Designing a small helical binder for the methyltransferase RlmH

The surface this binder covers belongs to ribosomal RNA large subunit methyltransferase H (RlmH) from Eubacteriales. It is made of a helix near the start of the chain, another near the end, and the loops beside them, and it mixes oily side chains with charged ones.

Target sequence: MLKIDLIVLGKIKEKYLNEAIDEYKKRISRFASLNIIELKDRDKPDKLSDAELDKIIDEESEEILTKIDEQSFVITLEIAGKLLTSEEFAEEIKNVSVRGYSKITLIIGGSNGFNKKVSNKADLKLSFGRMTMNHKLMRVVLMEQIFRCFKIINGEAYHK

The binder is a 64-residue minibinder with two helices joined by a loop.

Starting sequence: NEEEEEKEYLKKFKEDMKEFKKFLSSSLSEEDLERIMDFLKLVAKRSLKKKKKKKKKKFFFFKR

Here is the predicted structure of the unmutated complex.
Amino acid sequence: MLKIDLIVLGKIKEKYLNEAIDEYKKRISRFASLNIIELKDRDKPDKLSDAELDKIIDEESEEILTKIDEQSFVITLEIAGKLLTSEEFAEEIKNVSVRGYSKITLIIGGSNGFNKKVSNKADLKLSFGRMTMNHKLMRVVLMEQIFRCFKIINGEAYHK
Amino acid sequence: NEEEEEKEYLKKFKEDMKEFKKFLSSSLSEEDLERIMDFLKLVAKRSLKKKKKKKKKKFFFFKR
């Protein structure tokens, strides 16, 4: 069974968002072993210098790097990444096994994003659009797209 | 107060749904957008029901 590590920053406080994520995790569980790795999201005041902000980003990025399994296929979510259809994304996931990977690592940055060291680990830089979105809401979007991906791979109809 | 808490929950949910709709309409088909939005509404409704059940259990406890 394919293993998926999802590295995210920050705790979701909204109960309806947590319940949506839990429901997607249940729906995905028959296709893949999904593990959510939740790291601390650092608060930043509006009056940070560029150097102070870079230090926060670097510290968060180093923690992300420690959680990446070196044998995994790494996917980062980046606004400037590749825009894929659901079918194209499903094909990329299907090809991970053909390439000899048994684990995927998916990374969503925090409110501060992540540095080039994290971005350079990516085997695939993925985008769901050129507009910014709250990273906690993006987590829900990603979970939906993962579930749809497996429905496509297995030739199953996807209904509400 | 409980009424004010529910108001804030619904306000935050409405704000998040607007952000989802704005982002998803630029990235997903209209059908996929509707599916995600309907799912989130269902989950939010279920979450409110769980909150009301906890309130009822607390009320019964104080009756003893």

All the structures and effects described here are predictions from a structural model and have not been verified by experiment. Each trial makes one or more substitutions in the current lead, the best design so far, and is compared with it. The first lead is the starting design, which the model cannot place on the target with confidence.

Trial 1. The predicted effect of changing the binder's Glu19 to Asp, Phe39 to Tyr and Val43 to Asn is that binding gets weaker. Together these shorten an acid on the first helix and make two oily positions on the second more polar. Neither the starting design nor this variant has a reliable pose, so there are no contacts to explain the result. The starting design stays in the lead.

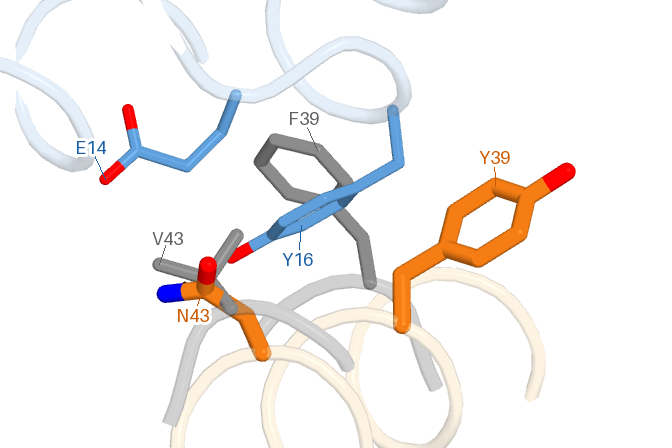
Phe39 to Tyr and Val43 to Asn near target Glu14 and Tyr16, with the old binder laid onto the new pose; in the close-ups, old side chains are gray, new ones orange and target residues blue. Only one of the repeated predictions is pictured each time, with dashes for its possible hydrogen bonds; only those that persist from model to model count as bonds in the text.

Trial 2. Changing Phe20 to Leu, on the binder's first helix, makes predicted binding stronger. The model now places the binder confidently, with Leu20 against the target's Met133. Leucine keeps the position hydrophobic, which suits a methionine neighbor, and may let the helix settle more easily than the rigid ring does. With no dependable earlier pose to compare, that is only a guess. This variant becomes the current lead.

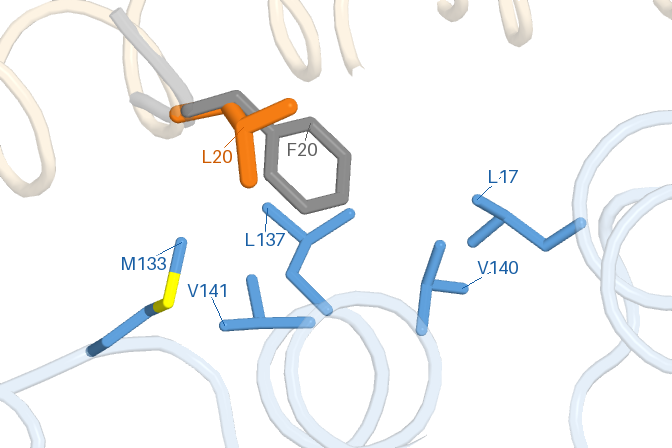
Phe20 to Leu, shown with target Leu17, Met133, Leu137, Val140 and Val141.

Trial 3. With Val43 changed to Met on its second helix, the binder is predicted to bind the target about as well as before. Valine rests against the target's Tyr16 and Glu19, and the longer methionine keeps these contacts while also reaching Ala20. There seems to be room for a bigger side chain, but the extra reach brings no clear predicted benefit. The lead keeps Val43.

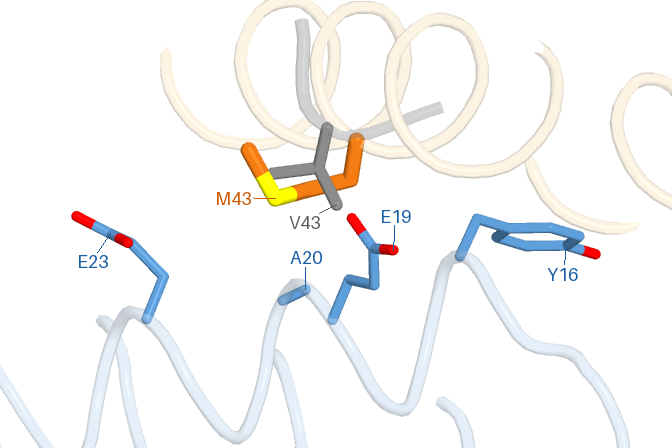
Val43 to Met, shown with target Tyr16, Glu19, Ala20 and Glu23.

Trial 4. According to the structural model, changing the binder's Leu20 back to Phe and Ile36 to Leu leaves binding essentially unaffected. Where Leu20 touches the target's Met133, the ring spreads across Leu17, Met133, Leu137, Val140 and Val141. On the second helix, Leu36 lies against target Glu144 just as isoleucine does. Phenylalanine can therefore fit at position 20, at least alongside Leu36, so trial 2 is unlikely to be a simple matter of removing an oversized ring. Neither substitution is kept.

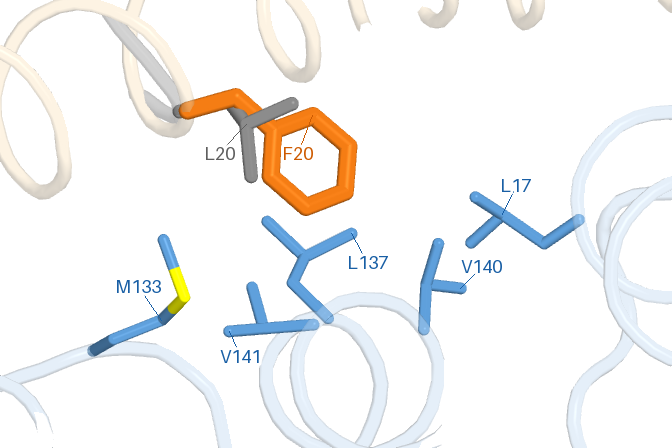
Leu20 to Phe, shown with target Leu17, Met133, Leu137, Val140 and Val141.

Trial 5. The next variant changes the binder's Asp32 to Gln, and predicted binding is preserved. Asp32, early in the second helix, forms a salt bridge with the target's Arg148 but also sits near the like-charged Glu144. Neutral glutamine gives up both the attraction and the repulsion, stays against Arg148 and hydrogen bonds to target Ser86. Elsewhere, binder Phe23 loses touch with target Met131. These exchanges may roughly cancel, and the lead keeps Asp32.

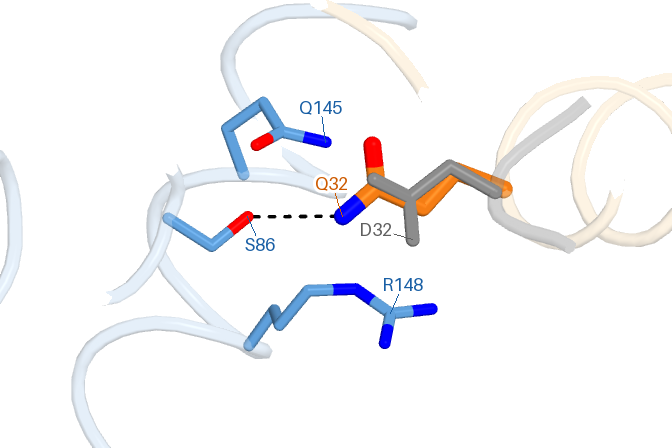
Asp32 to Gln, shown with target Ser86, Gln145 and Arg148.

Trial 6. The likely effect of changing the binder's Phe23 to Arg is that predicted binding gets weaker. In the lead, this ring near the end of the first helix nestles among the target's Phe128, Met131, Thr132, Met133 and Met138. With arginine there, the model no longer finds a convincing pose. A flexible, charged side chain is probably a poor replacement for a flat ring in such a methionine-rich, largely nonpolar site. Phe23 stays.

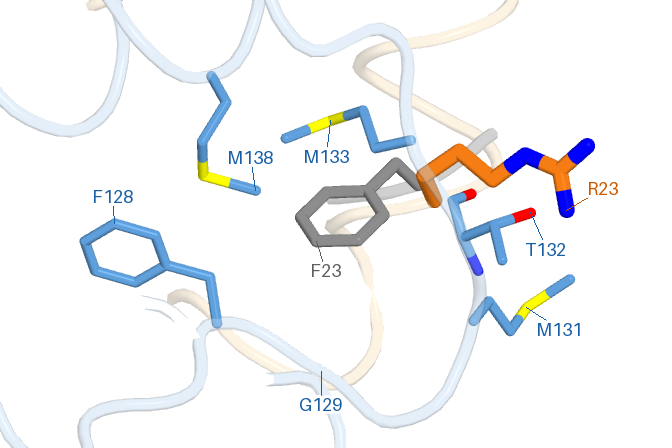
Phe23 to Arg, shown with target Phe128, Met131, Thr132, Met133 and Met138.

Trial 7. Changing Glu19 to Trp on the binder's first helix makes little difference to predicted binding. The glutamate hydrogen bonds to the backbone of target Asn134 and leans on Leu137. Tryptophan loses that bond and instead lies across Met133, Asn134, Leu137 and Met138. The binder's Leu20 also gains contact with target Leu137, and its Arg35 bonds to the backbone of target Tyr158. Broader packing appears to make up for the lost polar contact and no more, so the lead is unchanged.

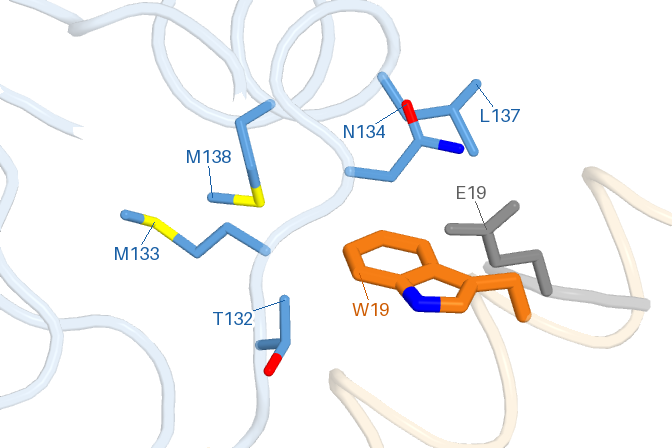
Glu19 to Trp, shown with target Met133, Asn134, Leu137 and Met138.

Trial 8. With Tyr9 changed to Arg, Phe23 to Leu and Leu40 to Val, the binder is expected to bind far worse. Its placement on the target becomes uncertain. In the lead, Tyr9 on the first helix rests on target Tyr16, Phe23 fills the site around target Phe128 and Met133, and Leu40 on the second helix only grazes target Ala20 and Val140. Trial 6 makes the loss of the Phe23 ring a natural suspect, but any of the substitutions could contribute. All are dropped.

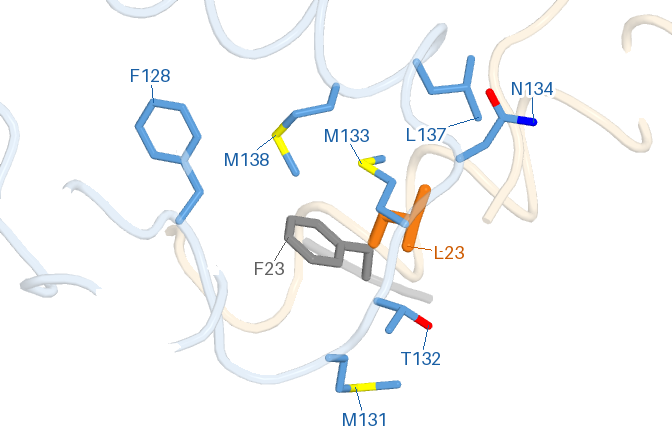
Phe23 to Leu, with the variant laid onto the earlier design's pose, near target Phe128, Met131, Met133 and Met138.

Trial 9. According to the model, changing the binder's Phe39 to Leu and Val43 to His leaves binding about where it is. Phe39 covers the target's Ala20, Glu23, Tyr24 and Arg27, while the smaller leucine reaches only Ala20 and Tyr24. His43 keeps valine's contacts with target Tyr16 and Glu19, adds Ala20 and hydrogen bonds to Glu23. New hydrogen bonds also join the binder's Phe13 backbone to target Tyr16, and its Arg35 to the backbone of target His159. These may offset the reduced packing at position 39. The lead stays as it is.

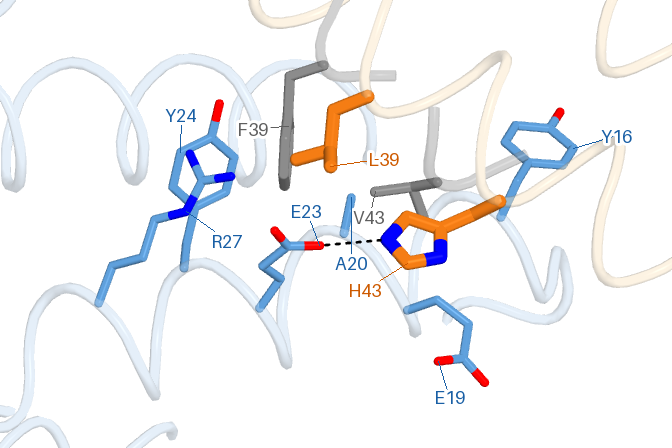
Phe39 to Leu and Val43 to His, shown with target Tyr16, Glu19, Ala20, Glu23, Tyr24 and Arg27.

Trial 10. This variant changes Asp16 to Asn, Leu20 to Phe and Lys22 to Ala, all on the binder's first helix, and predicted binding is greatly diminished. No trustworthy pose remains. In the lead, Asp16 hydrogen bonds to the target's Tyr16 and touches Leu137, Leu20 meets Met133, and Lys22 lies along Met131. Asparagine has nearly the shape of aspartate but lacks its charge, and may be a poorer partner for a tyrosine hydroxyl. Still, Phe20 also undoes the substitution of trial 2, so the cause is unresolved. None is carried forward.

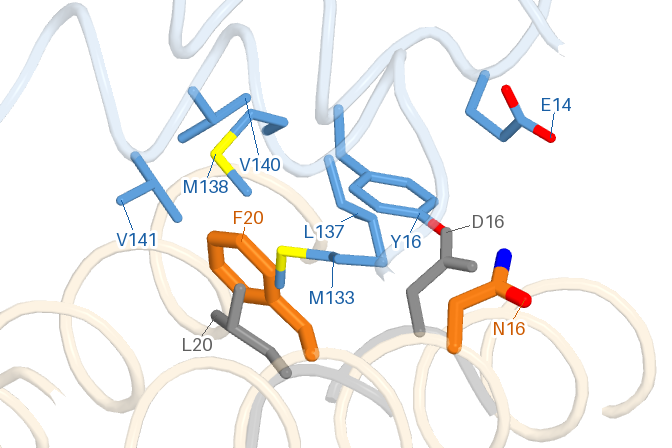
Asp16 to Asn and Leu20 to Phe, with the variant laid onto the earlier design's pose, near target Tyr16, Met133, Leu137 and Val141.

Trial 11. The computed effect of changing the binder's Asp16 to Ala and Lys50 to His is that binding gets much weaker. Again the model cannot settle on a pose. Alanine has no side-chain group to hydrogen bond with target Tyr16, and less to offer Leu137. Lys50, far along the second helix, only brushes the target's Glu19 in the lead. That points toward Asp16 as the larger loss, although the pair is not separated. The lead keeps both original residues.

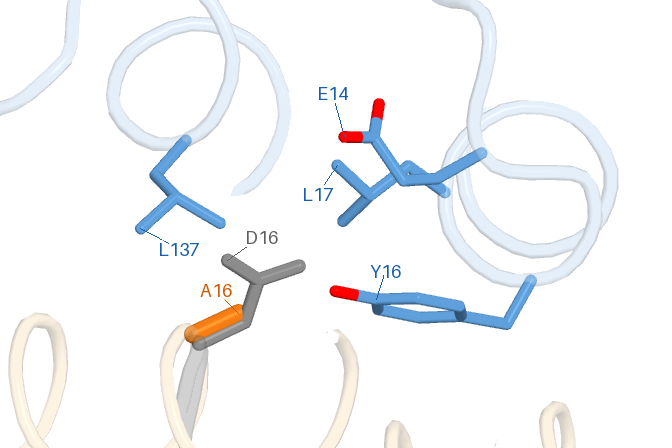
Asp16 to Ala, shown with target Glu14, Tyr16, Leu17 and Leu137.

Trial 12. Changing Leu24 to Tyr and Ser29 to Pro, both in the binder's loop, makes predicted binding stronger. Tyr24 gives up leucine's contact with target Val141 and finds no lasting replacement, while Pro29 settles against target Arg148, where serine has no steady partner. The binder's Glu31 gains a salt bridge with Arg148, its Leu20 reaches Leu137, and its Phe13 backbone bonds to Tyr16. In exchange, binder Lys22 slips off Met131 and Phe23 off Met138. Proline may stiffen the turn into the second helix, though neither substitution is tested alone. Both enter the current lead.

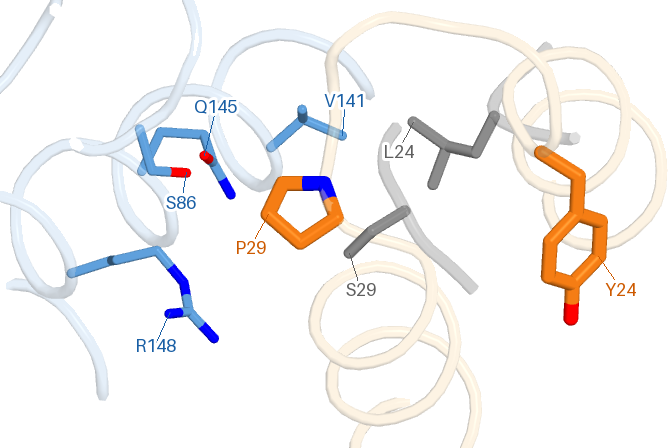
Ser29 to Pro and Leu24 to Tyr, shown with target Ser86, Val141, Gln145 and Arg148.

Trial 13. With Phe13 changed to Met and Asp16 to Leu, the binder is predicted to bind the target far worse. The pose is once more uncertain. In the lead, both first-helix residues hold the target's Tyr16: Phe13 through packing and a backbone hydrogen bond, Asp16 through packing and a hydrogen bond of its own. Leucine could suit nearby target Leu137 but cannot replace the acid's bond, and methionine offers no ring. Every replacement of Asp16 so far accompanies a large predicted loss, though always alongside other substitutions. The lead is unchanged.

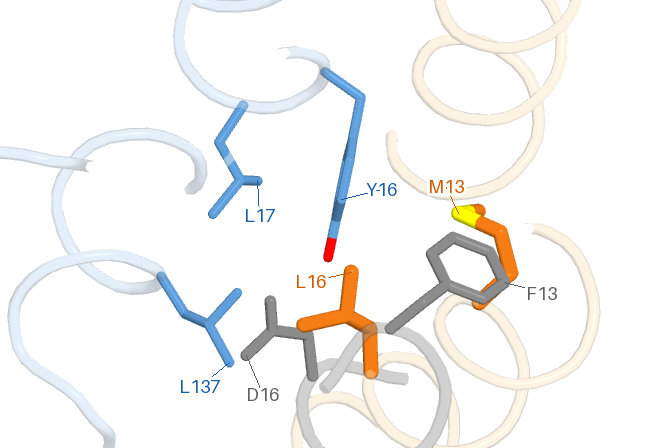
Asp16 to Leu and Phe13 to Met, shown with target Tyr16, Leu17 and Leu137.

Trial 14. According to the structural model, changing the binder's Leu28 to Ile and Val43 to Leu increases binding. In the loop, Ile28 keeps leucine's contacts with target Phe128 and Val141 but leaves the polar Gln145. Leu43 keeps target Tyr16 and Glu19 and adds Ala20. Methionine and histidine also reach Ala20 in variants with no predicted gain, so that contact alone is an unlikely explanation. A better fit of shape at either position is possible, but the contacts do not decide it. Both substitutions are carried forward.

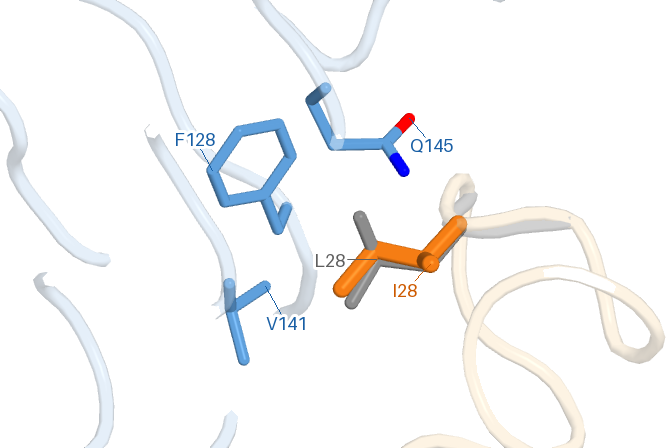
Leu28 to Ile, shown with target Phe128, Val141 and Gln145.

Trial 15. This variant changes the binder's Ala44 to Tyr, Arg46 to Lys and Arg64 to Asn, and predicted binding is enhanced. On the second helix, Tyr44 presents a ring to target Tyr16 where alanine offers only a methyl group. Lys46 just reaches target Glu19, whereas the arginine has no steady contact, and the terminal position 64 has none before or after. The binder's Lys50 gains a salt bridge with target Glu19 and its Tyr9 meets Glu14, while its Lys12 loses a backbone hydrogen bond to Tyr16. Aromatic packing and the new charge pair are plausible contributors, but the credit cannot be divided. All three substitutions join the lead.

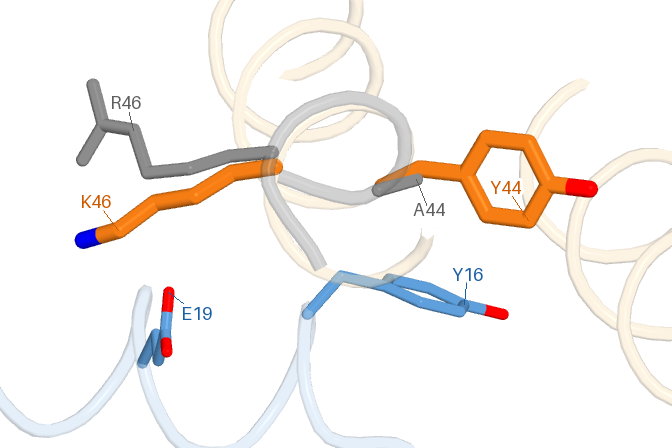
Ala44 to Tyr and Arg46 to Lys, shown with target Tyr16 and Glu19.

Trial 16. The predicted effect of changing the binder's Leu20 to Ile and Glu34 to Asn is that binding gets weaker. Ile20 rests on target Leu137 as leucine does. Glu34, on the second helix, forms a salt bridge with the target's terminal Lys160, whereas the shorter, neutral asparagine makes no lasting contact. The lost charge pair is the most visible explanation, although isoleucine's branching near the backbone also makes it less comfortable in a helix. Neither is kept.

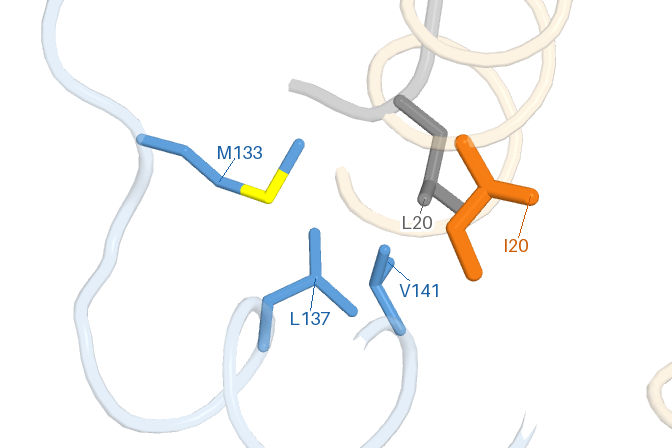
Leu20 to Ile, shown with target Met133, Leu137 and Val141.

The best design overall is the one from trial 15. It carries Phe20 to Leu, Leu24 to Tyr, Leu28 to Ile, Ser29 to Pro, Val43 to Leu, Ala44 to Tyr, Arg46 to Lys and Arg64 to Asn. It has a confidently modelled interface and is predicted to bind far better than the starting design.

Final sequence: NEEEEEKEYLKKFKEDMKELKKFYSSSIPEEDLERIMDFLKLLYKKSLKKKKKKKKKKFFFFKN

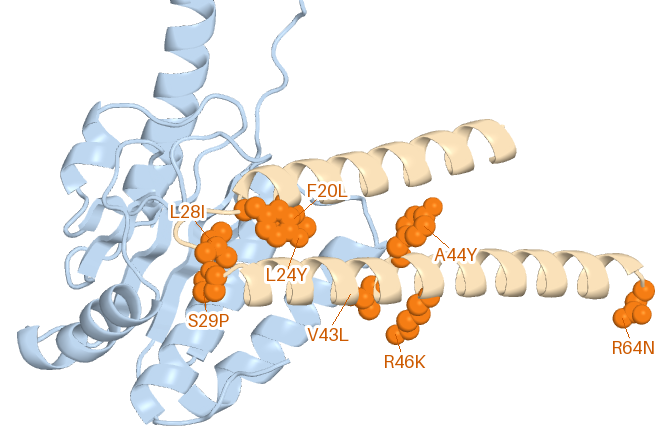
The whole final complex, with the target in pale blue, the binder in pale orange and the side chains that differ from the start as orange spheres.

What does this target want from a binder? The predictions favor enclosing its Tyr16 from both helices, with aromatic side chains at binder positions 9, 13 and 44, leucines at 40 and 43, and Asp16 as a hydrogen-bonding partner. They also favor nonpolar cover for the target's Phe128, Met131, Met133 and Leu137, supplied by the binder's Phe23 ring, Leu20 and Ile28. The binder's loop adds hydrogen bonds from Ser26 and Ser27 to the backbone of target Phe128, and sets Pro29 against target Arg148.

Around these patches, the favored design matches charges: binder Glu31 and Asp32 with target Arg148, binder Glu34 with Lys160, binder Arg35 with Glu144, and binder Lys50 with the target's Glu19. Binder positions 19, 32, 36, 39 and 43 accept some alternatives with little predicted change, and extra contacts alone do not ensure improvement. The predictions argue most directly against putting a charged arginine in place of Phe23. On the evidence of combined substitutions, they also discourage shrinking that ring, replacing Asp16 or giving up the acid at position 34.